Q: What stands out on this target is an arginine that closes a run of four aspartates, with a proline right after it. The protein is the transcription antitermination factor NusB from Phycisphaerae, and the binder is a 63-residue minibinder. Here are both sequences.
Target, NusB: MKITRNTSRNALTVLYQLDCGATIDDPDLRSSLDHSDDDDRPAGIGEEGERQLGYDLACSIWMQQKEADENIAALTPEWPTHRQPIIDRNLLRMGWFEITTDRTPPKLAINEAVELAREYSTTQSSLFVNGVLDRIYHGDREAVSDELPTPNADVEG
Starting binder: QSEEEEQFLMDYYTYVDYIENGKSYEMMVIYFKYNGYSKKEAKERIKKLEKYKELKERGEINN
So the arginine is Arg41 and the proline Pro42. What else lies around them?

A: Target residues Leu12, Thr13, Tyr16, Ile87 and Tyr120 form a largely greasy patch nearby, and the stretch from Arg118 to Thr123 offers backbone and small polar groups. The binder lies across all of this with its first two helices. Every structure and every verdict here is computed; nothing has been measured in a laboratory.

Q: The first step makes two substitutions in the binder, Tyr18→Leu/Tyr34→Phe. On helix 1, Tyr18 packs against target Ser121 and hydrogen-bonds to the backbone of Tyr120 and Ser121. On helix 2, Tyr34 hydrogen-bonds to Thr13 and packs among Thr13, Tyr16, Pro42, Ile87 and Tyr120. What happens?

A: The pair is predicted to impair binding, so the starting design remains the template. The model finds no reliable placement for the variant, so its new contacts can't be read. Both substitutions remove a hydroxyl and one also removes a ring, but this step can't say which matters.

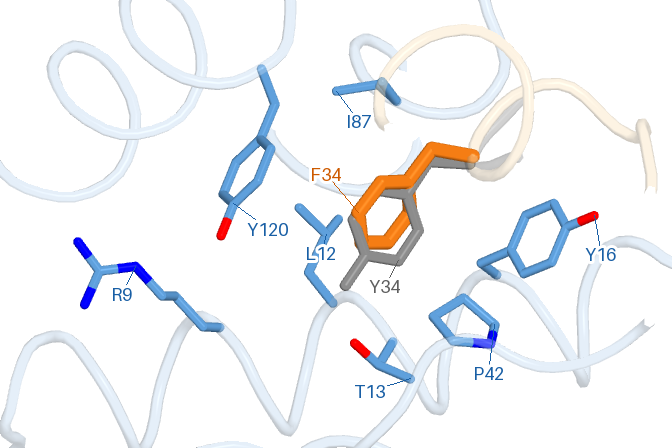
Tyr34→Phe beside target residues Leu12, Thr13, Tyr16, Pro42, Ile87 and Tyr120, with the old side chain in gray, the new one in orange and the target in blue. Throughout, dashed lines are the polar contacts of just the one model drawn; the discussion ignores those that don't recur across predictions.

Q: Next is Asn35→Asp alone. Asn35, on helix 2, hydrogen-bonds to the backbone of target Ile86. Does the acid serve as well?

A: No, it is predicted to impair binding, and the template stays. Again the placement is too uncertain to read contacts from. The two side chains are nearly the same size, so the likely problem is the negative charge that replaces a neutral amide.

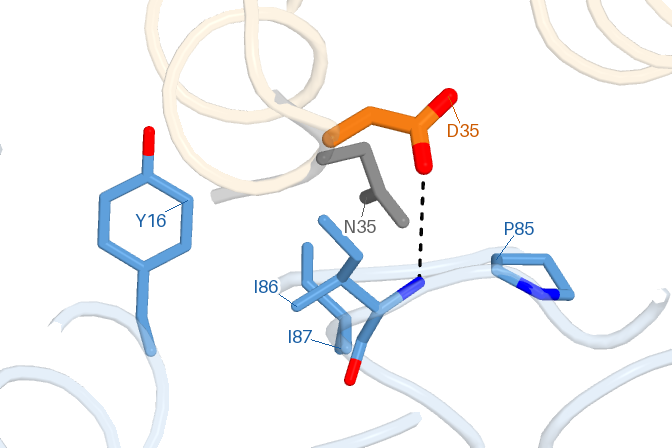
Asn35→Asp near target residues Tyr16, Pro85, Ile86 and Ile87.

Q: Tyr18→Met comes by itself, at the tyrosine that contacts Tyr120 and Ser121. Can a long, flexible side chain stand in?

A: It is predicted to impair binding, and the template is unchanged. No dependable pose emerges. Methionine is greasy and fairly large but has no aromatic ring, which may be what this spot misses.

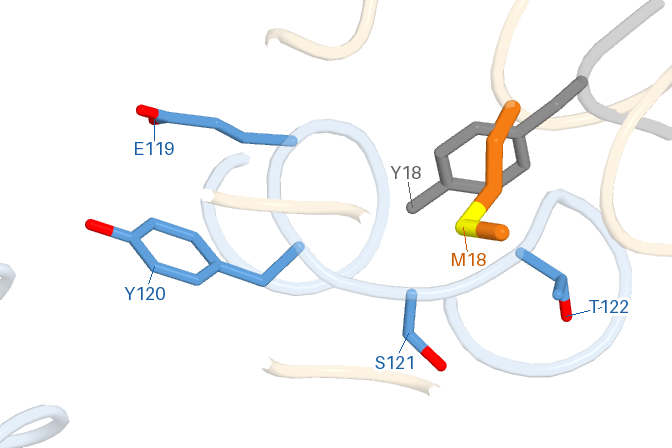
Tyr18→Met near target residues Glu119, Tyr120, Ser121 and Thr122.

Q: Now Tyr13→Arg/Tyr34→Phe/Ile61→Val. Tyr13 and Ile61 have no steady contact with the target, while Tyr34 has its Thr13 hydrogen bond and its greasy neighbors. How does the trio do?

A: It is predicted to improve binding, and it becomes the template. Phe34 gives up the hydrogen bond but still packs on Thr13, Tyr16, Pro42, Ile87 and Tyr120, and now reaches Leu12 too. A ring without a hydroxyl plausibly suits so greasy a patch. Arg13 and Val61 still make no steady contact, though their share in the gain is untested.

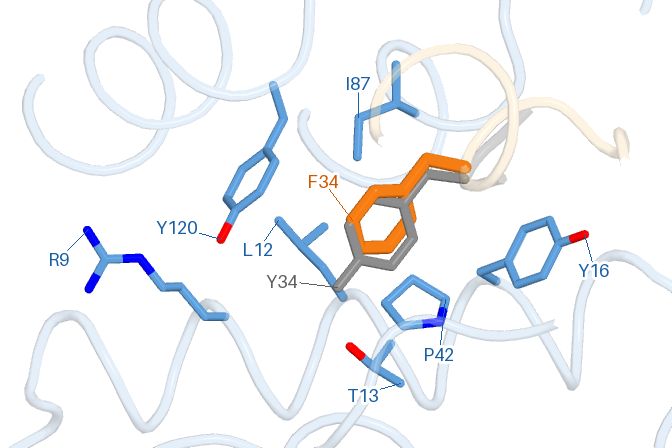
Tyr34→Phe among target residues Leu12, Thr13, Tyr16, Pro42, Ile87 and Tyr120.

Q: On that template, the step is Tyr18→Leu/Asn21→Glu. Tyr18 keeps its contacts with Tyr120 and Ser121, and Asn21, one helical turn along, hydrogen-bonds to target Thr123. What follows?

A: The pair is predicted to impair binding by a wide margin and is dropped. The model can't place it with any assurance. Leucine lacks the ring and glutamate brings a charge, but the blame can't be divided here.

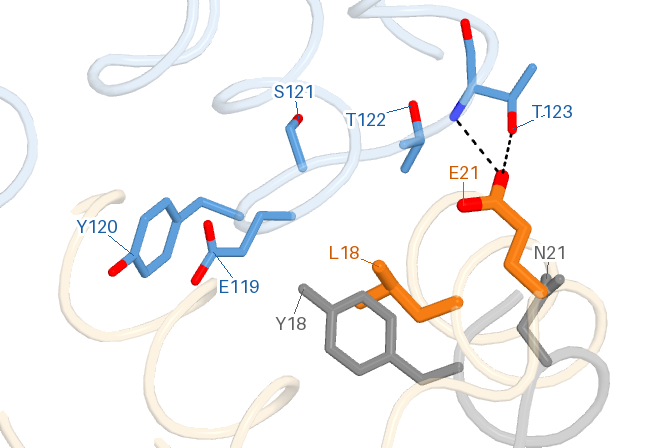
Tyr18→Leu and Asn21→Glu near target residues Tyr120, Ser121, Thr122 and Thr123.

Q: Then Asp17→Val/Ile30→Val/Asn35→Gly. Asp17 packs on target Thr122 and hydrogen-bonds to both the side chain and the backbone of Thr123. Ile30 packs on Tyr120, and Asn35 now hydrogen-bonds to the backbone of Ile86 and Ile87. And the result?

A: Binding is predicted to be strongly impaired, and the template holds. The variant's pose is unreliable. Valine and glycine have no polar side-chain group with which to replace the hydrogen bonds of Asp17 and Asn35, a likely cost, though the three changes are not separated.

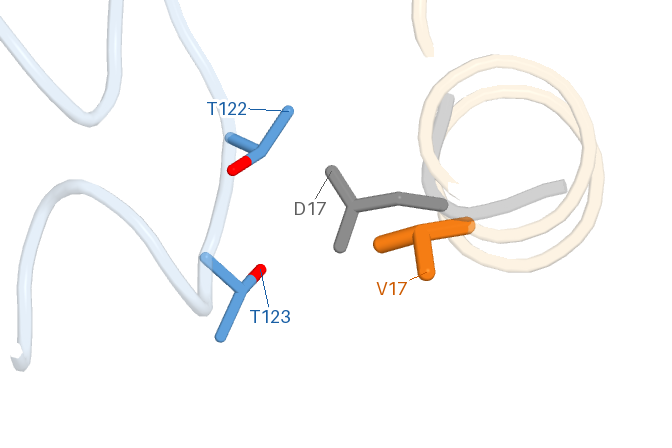
Asp17→Val near target residues Thr122 and Thr123, with the variant laid onto the earlier design's pose.

Q: Glu6→Trp/Asp17→Ser/Asn35→Tyr keeps some polarity. Glu6 forms a salt bridge with target Arg83, while Asp17 and Asn35 have the hydrogen bonds just described. Is that enough?

A: It is predicted to impair binding severely, and the template stays put. No trustworthy contacts can be listed. Tryptophan can't keep the charge pairing with Arg83, and tyrosine is far bulkier than asparagine; either could hurt, as could the serine.

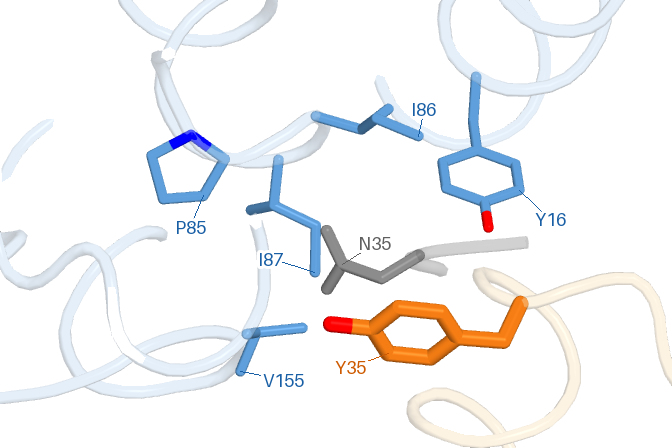
Asn35→Tyr near target residues Tyr16, Pro85, Ile86, Ile87 and Val155.

Q: A single substitution, Lys33→Met, lands next to the arginine we began with. Lys33 packs on Arg41, and its backbone hydrogen-bonds to Tyr16. What does losing the charge do?

A: It is predicted to improve binding by a large margin, so Met33 joins the template. The methionine packs on both Arg41 and Pro42, while the backbone hydrogen bond to Tyr16 drops out. An uncharged, greasy side chain probably sits more easily than a lysine beside a proline and a like-charged arginine.

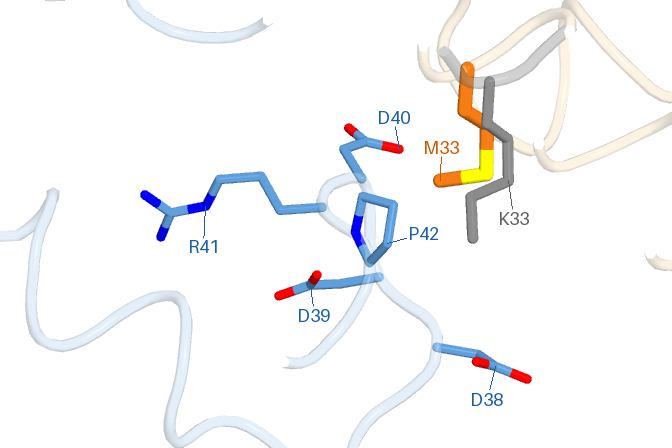
Lys33→Met near target residues Asp40, Arg41 and Pro42.

Q: Now Leu9→Glu/Thr14→Val/Tyr18→Phe. Leu9 has no steady contact, Thr14 packs on target Thr122, and Tyr18 has its packing and two hydrogen bonds to backbone. Which way does this go?

A: Neither: binding is predicted to stay about the same, and the template is kept. Val14 still packs on Thr122, and Glu9 touches nothing steadily. Phe18 loses the hydrogen bonds but packs on Ser121 and Thr122. This suggests that the ring counts for more than the hydroxyl at 18, unless a companion hides a loss.

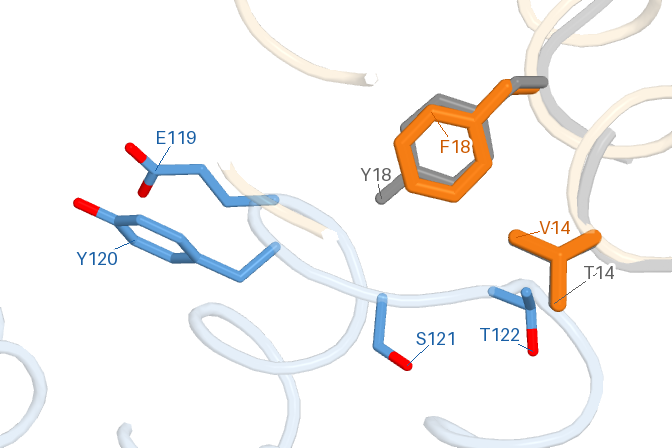
Tyr18→Phe and Thr14→Val near target residues Tyr120, Ser121 and Thr122.

Q: Arg13→Lys/Tyr18→Leu follows. Arg13 only grazes target Asn152, Asp154 and Val155, and Tyr18 is as before. How does it fare?

A: It is predicted to impair binding greatly, and the template stands. The pose can't be trusted. Lysine keeps the positive charge at 13, so the missing ring at 18 is the likelier cause, though this pair alone doesn't prove it.

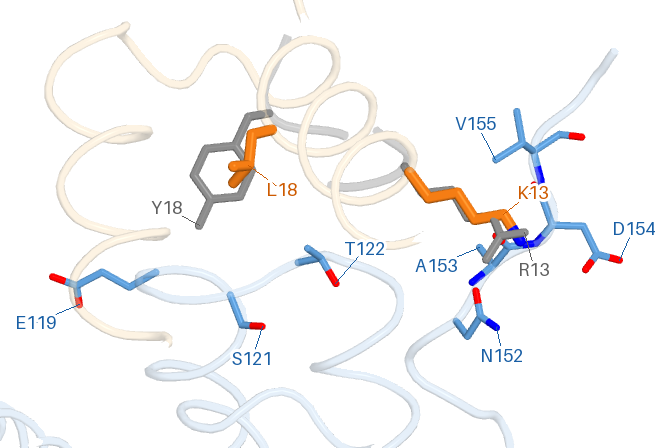
Tyr18→Leu and Arg13→Lys near target residues Ser121, Thr122, Asn152, Asp154 and Val155, with the variant laid onto the earlier design's pose.

Q: Then take Tyr18→Leu alone, with the same contacts to Tyr120 and Ser121 at stake.

A: On its own it is predicted to impair binding by a large margin, and the template is unchanged. The model offers no firm placement. Leucine is greasy but smaller and not aromatic, which fits the idea that this position wants a ring.

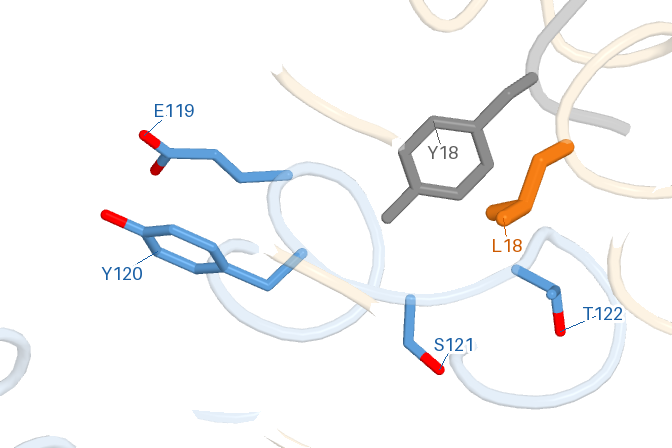
Tyr18→Leu near target residues Glu119, Tyr120, Ser121 and Thr122.

Q: Tyr12→Phe/Arg13→Tyr/Tyr18→Met comes next. Tyr12 has no steady contact, Arg13 grazes the Asn152 to Val155 stretch, and Tyr18 is in its usual place. Does the mix work?

A: No, it is predicted to impair binding heavily, and it is set aside. The interface can't be resolved. Methionine at 18 was already unfavorable alone, so it probably contributes; the other two are untested separately.

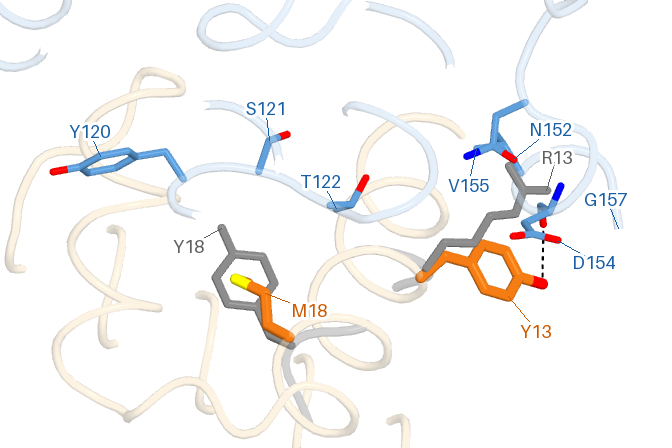
Arg13→Tyr and Tyr18→Met near target residues Tyr120, Ser121, Thr122, Asn152 and Asp154.

Q: What about Asp17→Glu/Phe34→Met/Ser38→Leu? Asp17 holds Thr122 and Thr123, Phe34 fills the greasy patch from Leu12 to Tyr120, and Ser38 grazes target Asp40.

A: Binding is predicted to be much impaired, and the template remains. Yet Glu17 keeps every contact Asp17 had. Met34 loses only Thr13, Leu38 loses its light touch on Asp40, and Met33 no longer packs on Pro42. Methionine's lack of a ring may matter, but these contacts don't fully explain so large a drop.

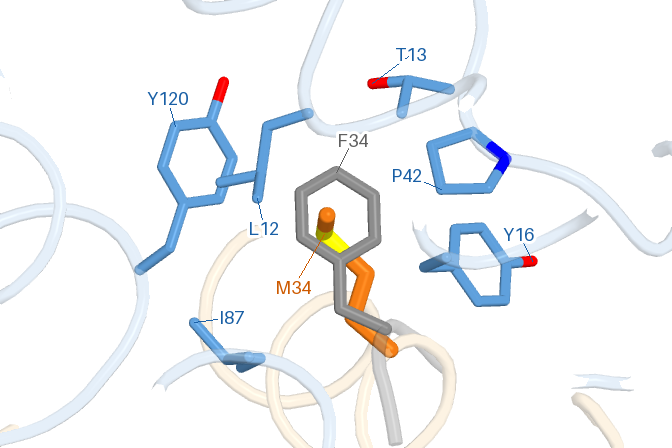
Phe34→Met near target residues Leu12, Thr13, Tyr16, Pro42, Ile87 and Tyr120.

Q: Asp17→Pro/Asn21→Gln again touches the two helix 1 residues that hydrogen-bond to Thr123. What becomes of them?

A: The pair is predicted to impair binding by a wide margin, so it isn't kept. The whole binder shifts, and neither new residue contacts the target steadily. Thr14 loses Thr122, and Tyr18 loses its hydrogen bonds to backbone. Ile30 gains Ile45, Tyr31 gains Tyr120, and the backbone of Met33 bonds to Tyr16, evidently without making up the loss. Proline tends to disrupt helices, a likely factor.

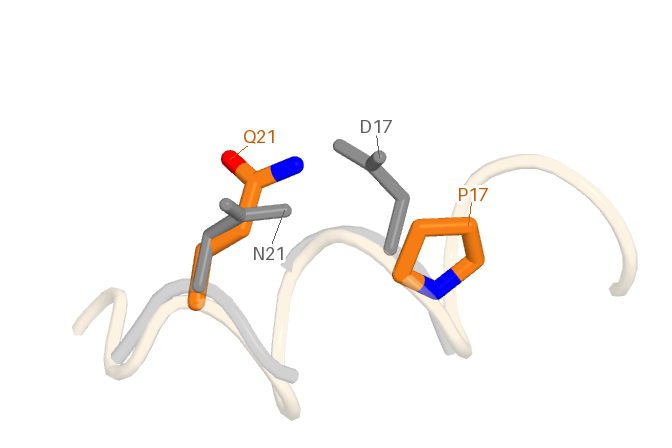
Asp17→Pro and Asn21→Gln, with the old binder laid onto the new pose and no target residue close enough to be drawn.

Q: Phe34→Tyr/Lys39→Ala restores the original tyrosine. Phe34 packs on Leu12, Thr13, Tyr16, Pro42, Ile87 and Tyr120, and Lys39 lightly touches Asp38, Asp39 and Asp40. Does the hydroxyl help now?

A: The pair is predicted to impair binding, and the template keeps Phe34. Tyr34 regains the hydrogen bond to Thr13 but loses Leu12, and Ala39 still grazes Asp39 and Asp40. Alanine also removes a positive charge facing aspartates, so either change could be responsible.

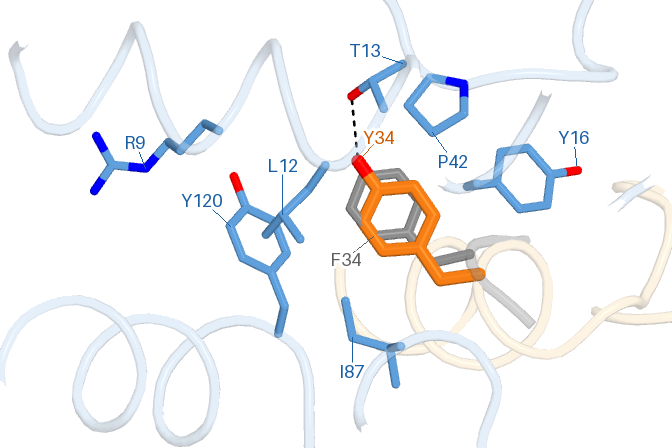
Phe34→Tyr near target residues Leu12, Thr13, Tyr16, Pro42, Ile87 and Tyr120.

Q: Next, Tyr18→Leu/Met27→Asn. Tyr18 is familiar; Met27, on helix 2, packs on target Glu119 and Tyr120.

A: This is predicted to impair binding strongly, and the template stays. No clear pose is available. Leucine at 18 does as much harm alone, so asparagine's own effect remains unknown.

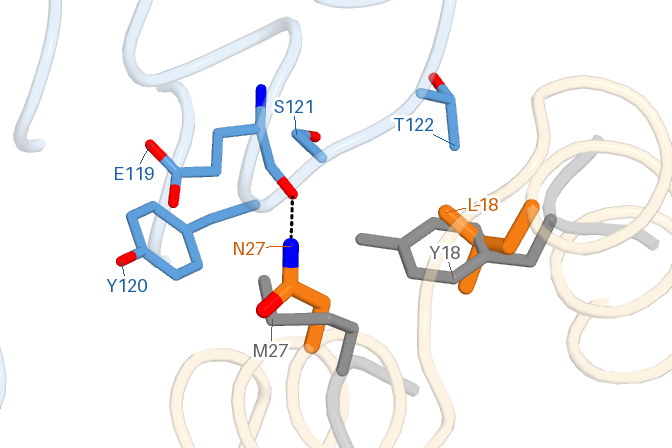
Tyr18→Leu and Met27→Asn near target residues Glu119, Tyr120, Ser121 and Thr122.

Q: And Phe34→Tyr/Asn35→Ser/Lys56→Ala? Phe34 sits in the greasy patch, Asn35 bonds to the backbone of Ile86 and Ile87, and Lys56 has no steady contact.

A: It is predicted to impair binding by a large margin and goes no further. Its contacts can't be read with any certainty. Serine is polar but shorter than asparagine, so it may not reach the same backbone, though the step doesn't isolate it.

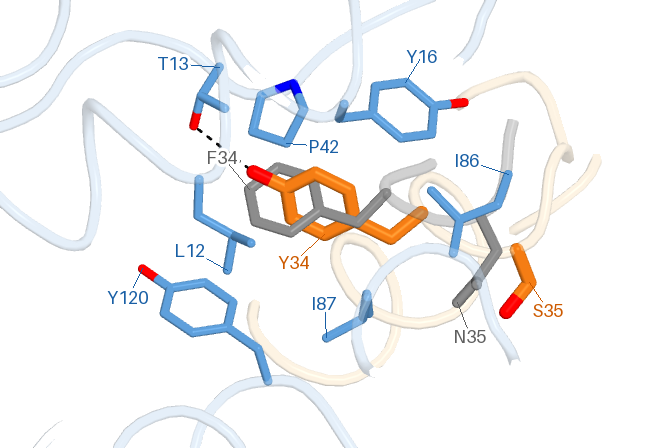
Phe34→Tyr and Asn35→Ser near target residues Thr13, Tyr16, Ile86, Ile87 and Tyr120.

Q: Now Met27→Lys/Ser38→Thr. Met27 packs on Glu119 and Tyr120, and Ser38 grazes Asp40. What does the swap bring?

A: The pair is predicted to improve binding and becomes the template. Lys27 forms a salt bridge with Glu119, opposite charges that plausibly favor each other. Thr38 lightly touches Asp39 and Asp40; its share in the gain is not isolated.

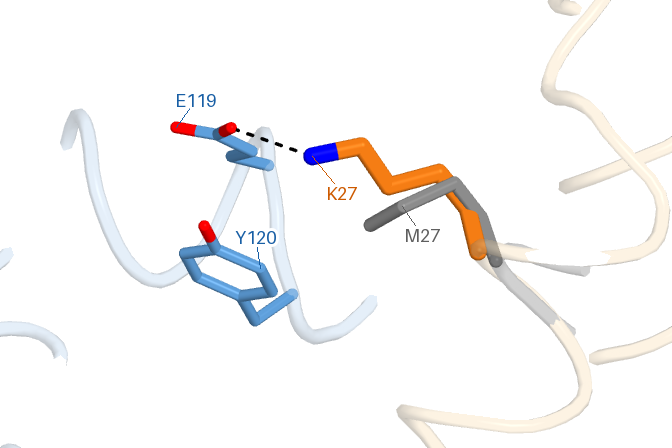
Met27→Lys near target residues Glu119 and Tyr120.

Q: Which design stands at the end?

A: This last one is the best overall, and it is predicted to bind far better than the start. It carries Arg13, Lys27, Met33, Phe34, Thr38 and Val61.
Final binder: QSEEEEQFLMDYRTYVDYIENGKSYEKMVIYFMFNGYTKKEAKERIKKLEKYKELKERGEVNN

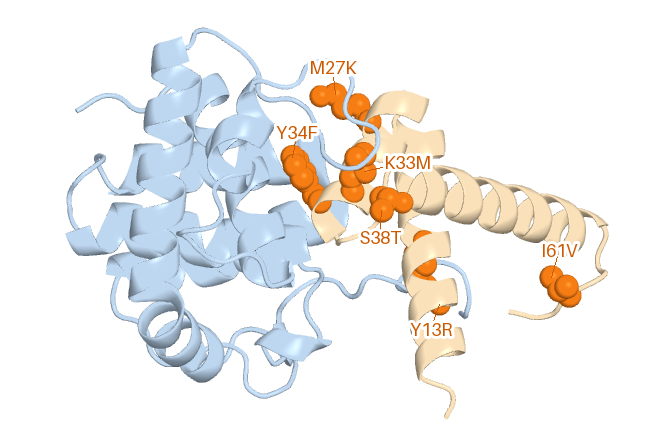
The whole final complex, with the target in pale blue, the binder in pale orange and the side chains that differ from the start as orange spheres.

Q: So what does this target want from a binder?

A: The predictions favor an aromatic residue at 18, over Ser121: leucine and methionine each fall short alone, while phenylalanine roughly holds level in company. They also favor an aromatic at 34, in the patch from Leu12 to Tyr120, with phenylalanine ahead of tyrosine, though always alongside other changes. At 33, beside Arg41 and Pro42, a greasy, uncharged methionine is preferred to lysine, and that substitution is tested alone.

Position 35 favors asparagine, which reaches the backbone of Ile86 and Ile87. Aspartate is worse alone, and glycine, tyrosine and serine all appear in losing groups. Asp17 and Asn21, which bond to Thr123, are best left as they are, although their replacements are never tested singly. At 27, a positive charge facing Glu119 looks favorable, with the caveat that Ser38→Thr came with it.

What to avoid, on these predictions, is a side chain without a ring at 18, a negative charge at 35 and, more tentatively, a proline within helix 1.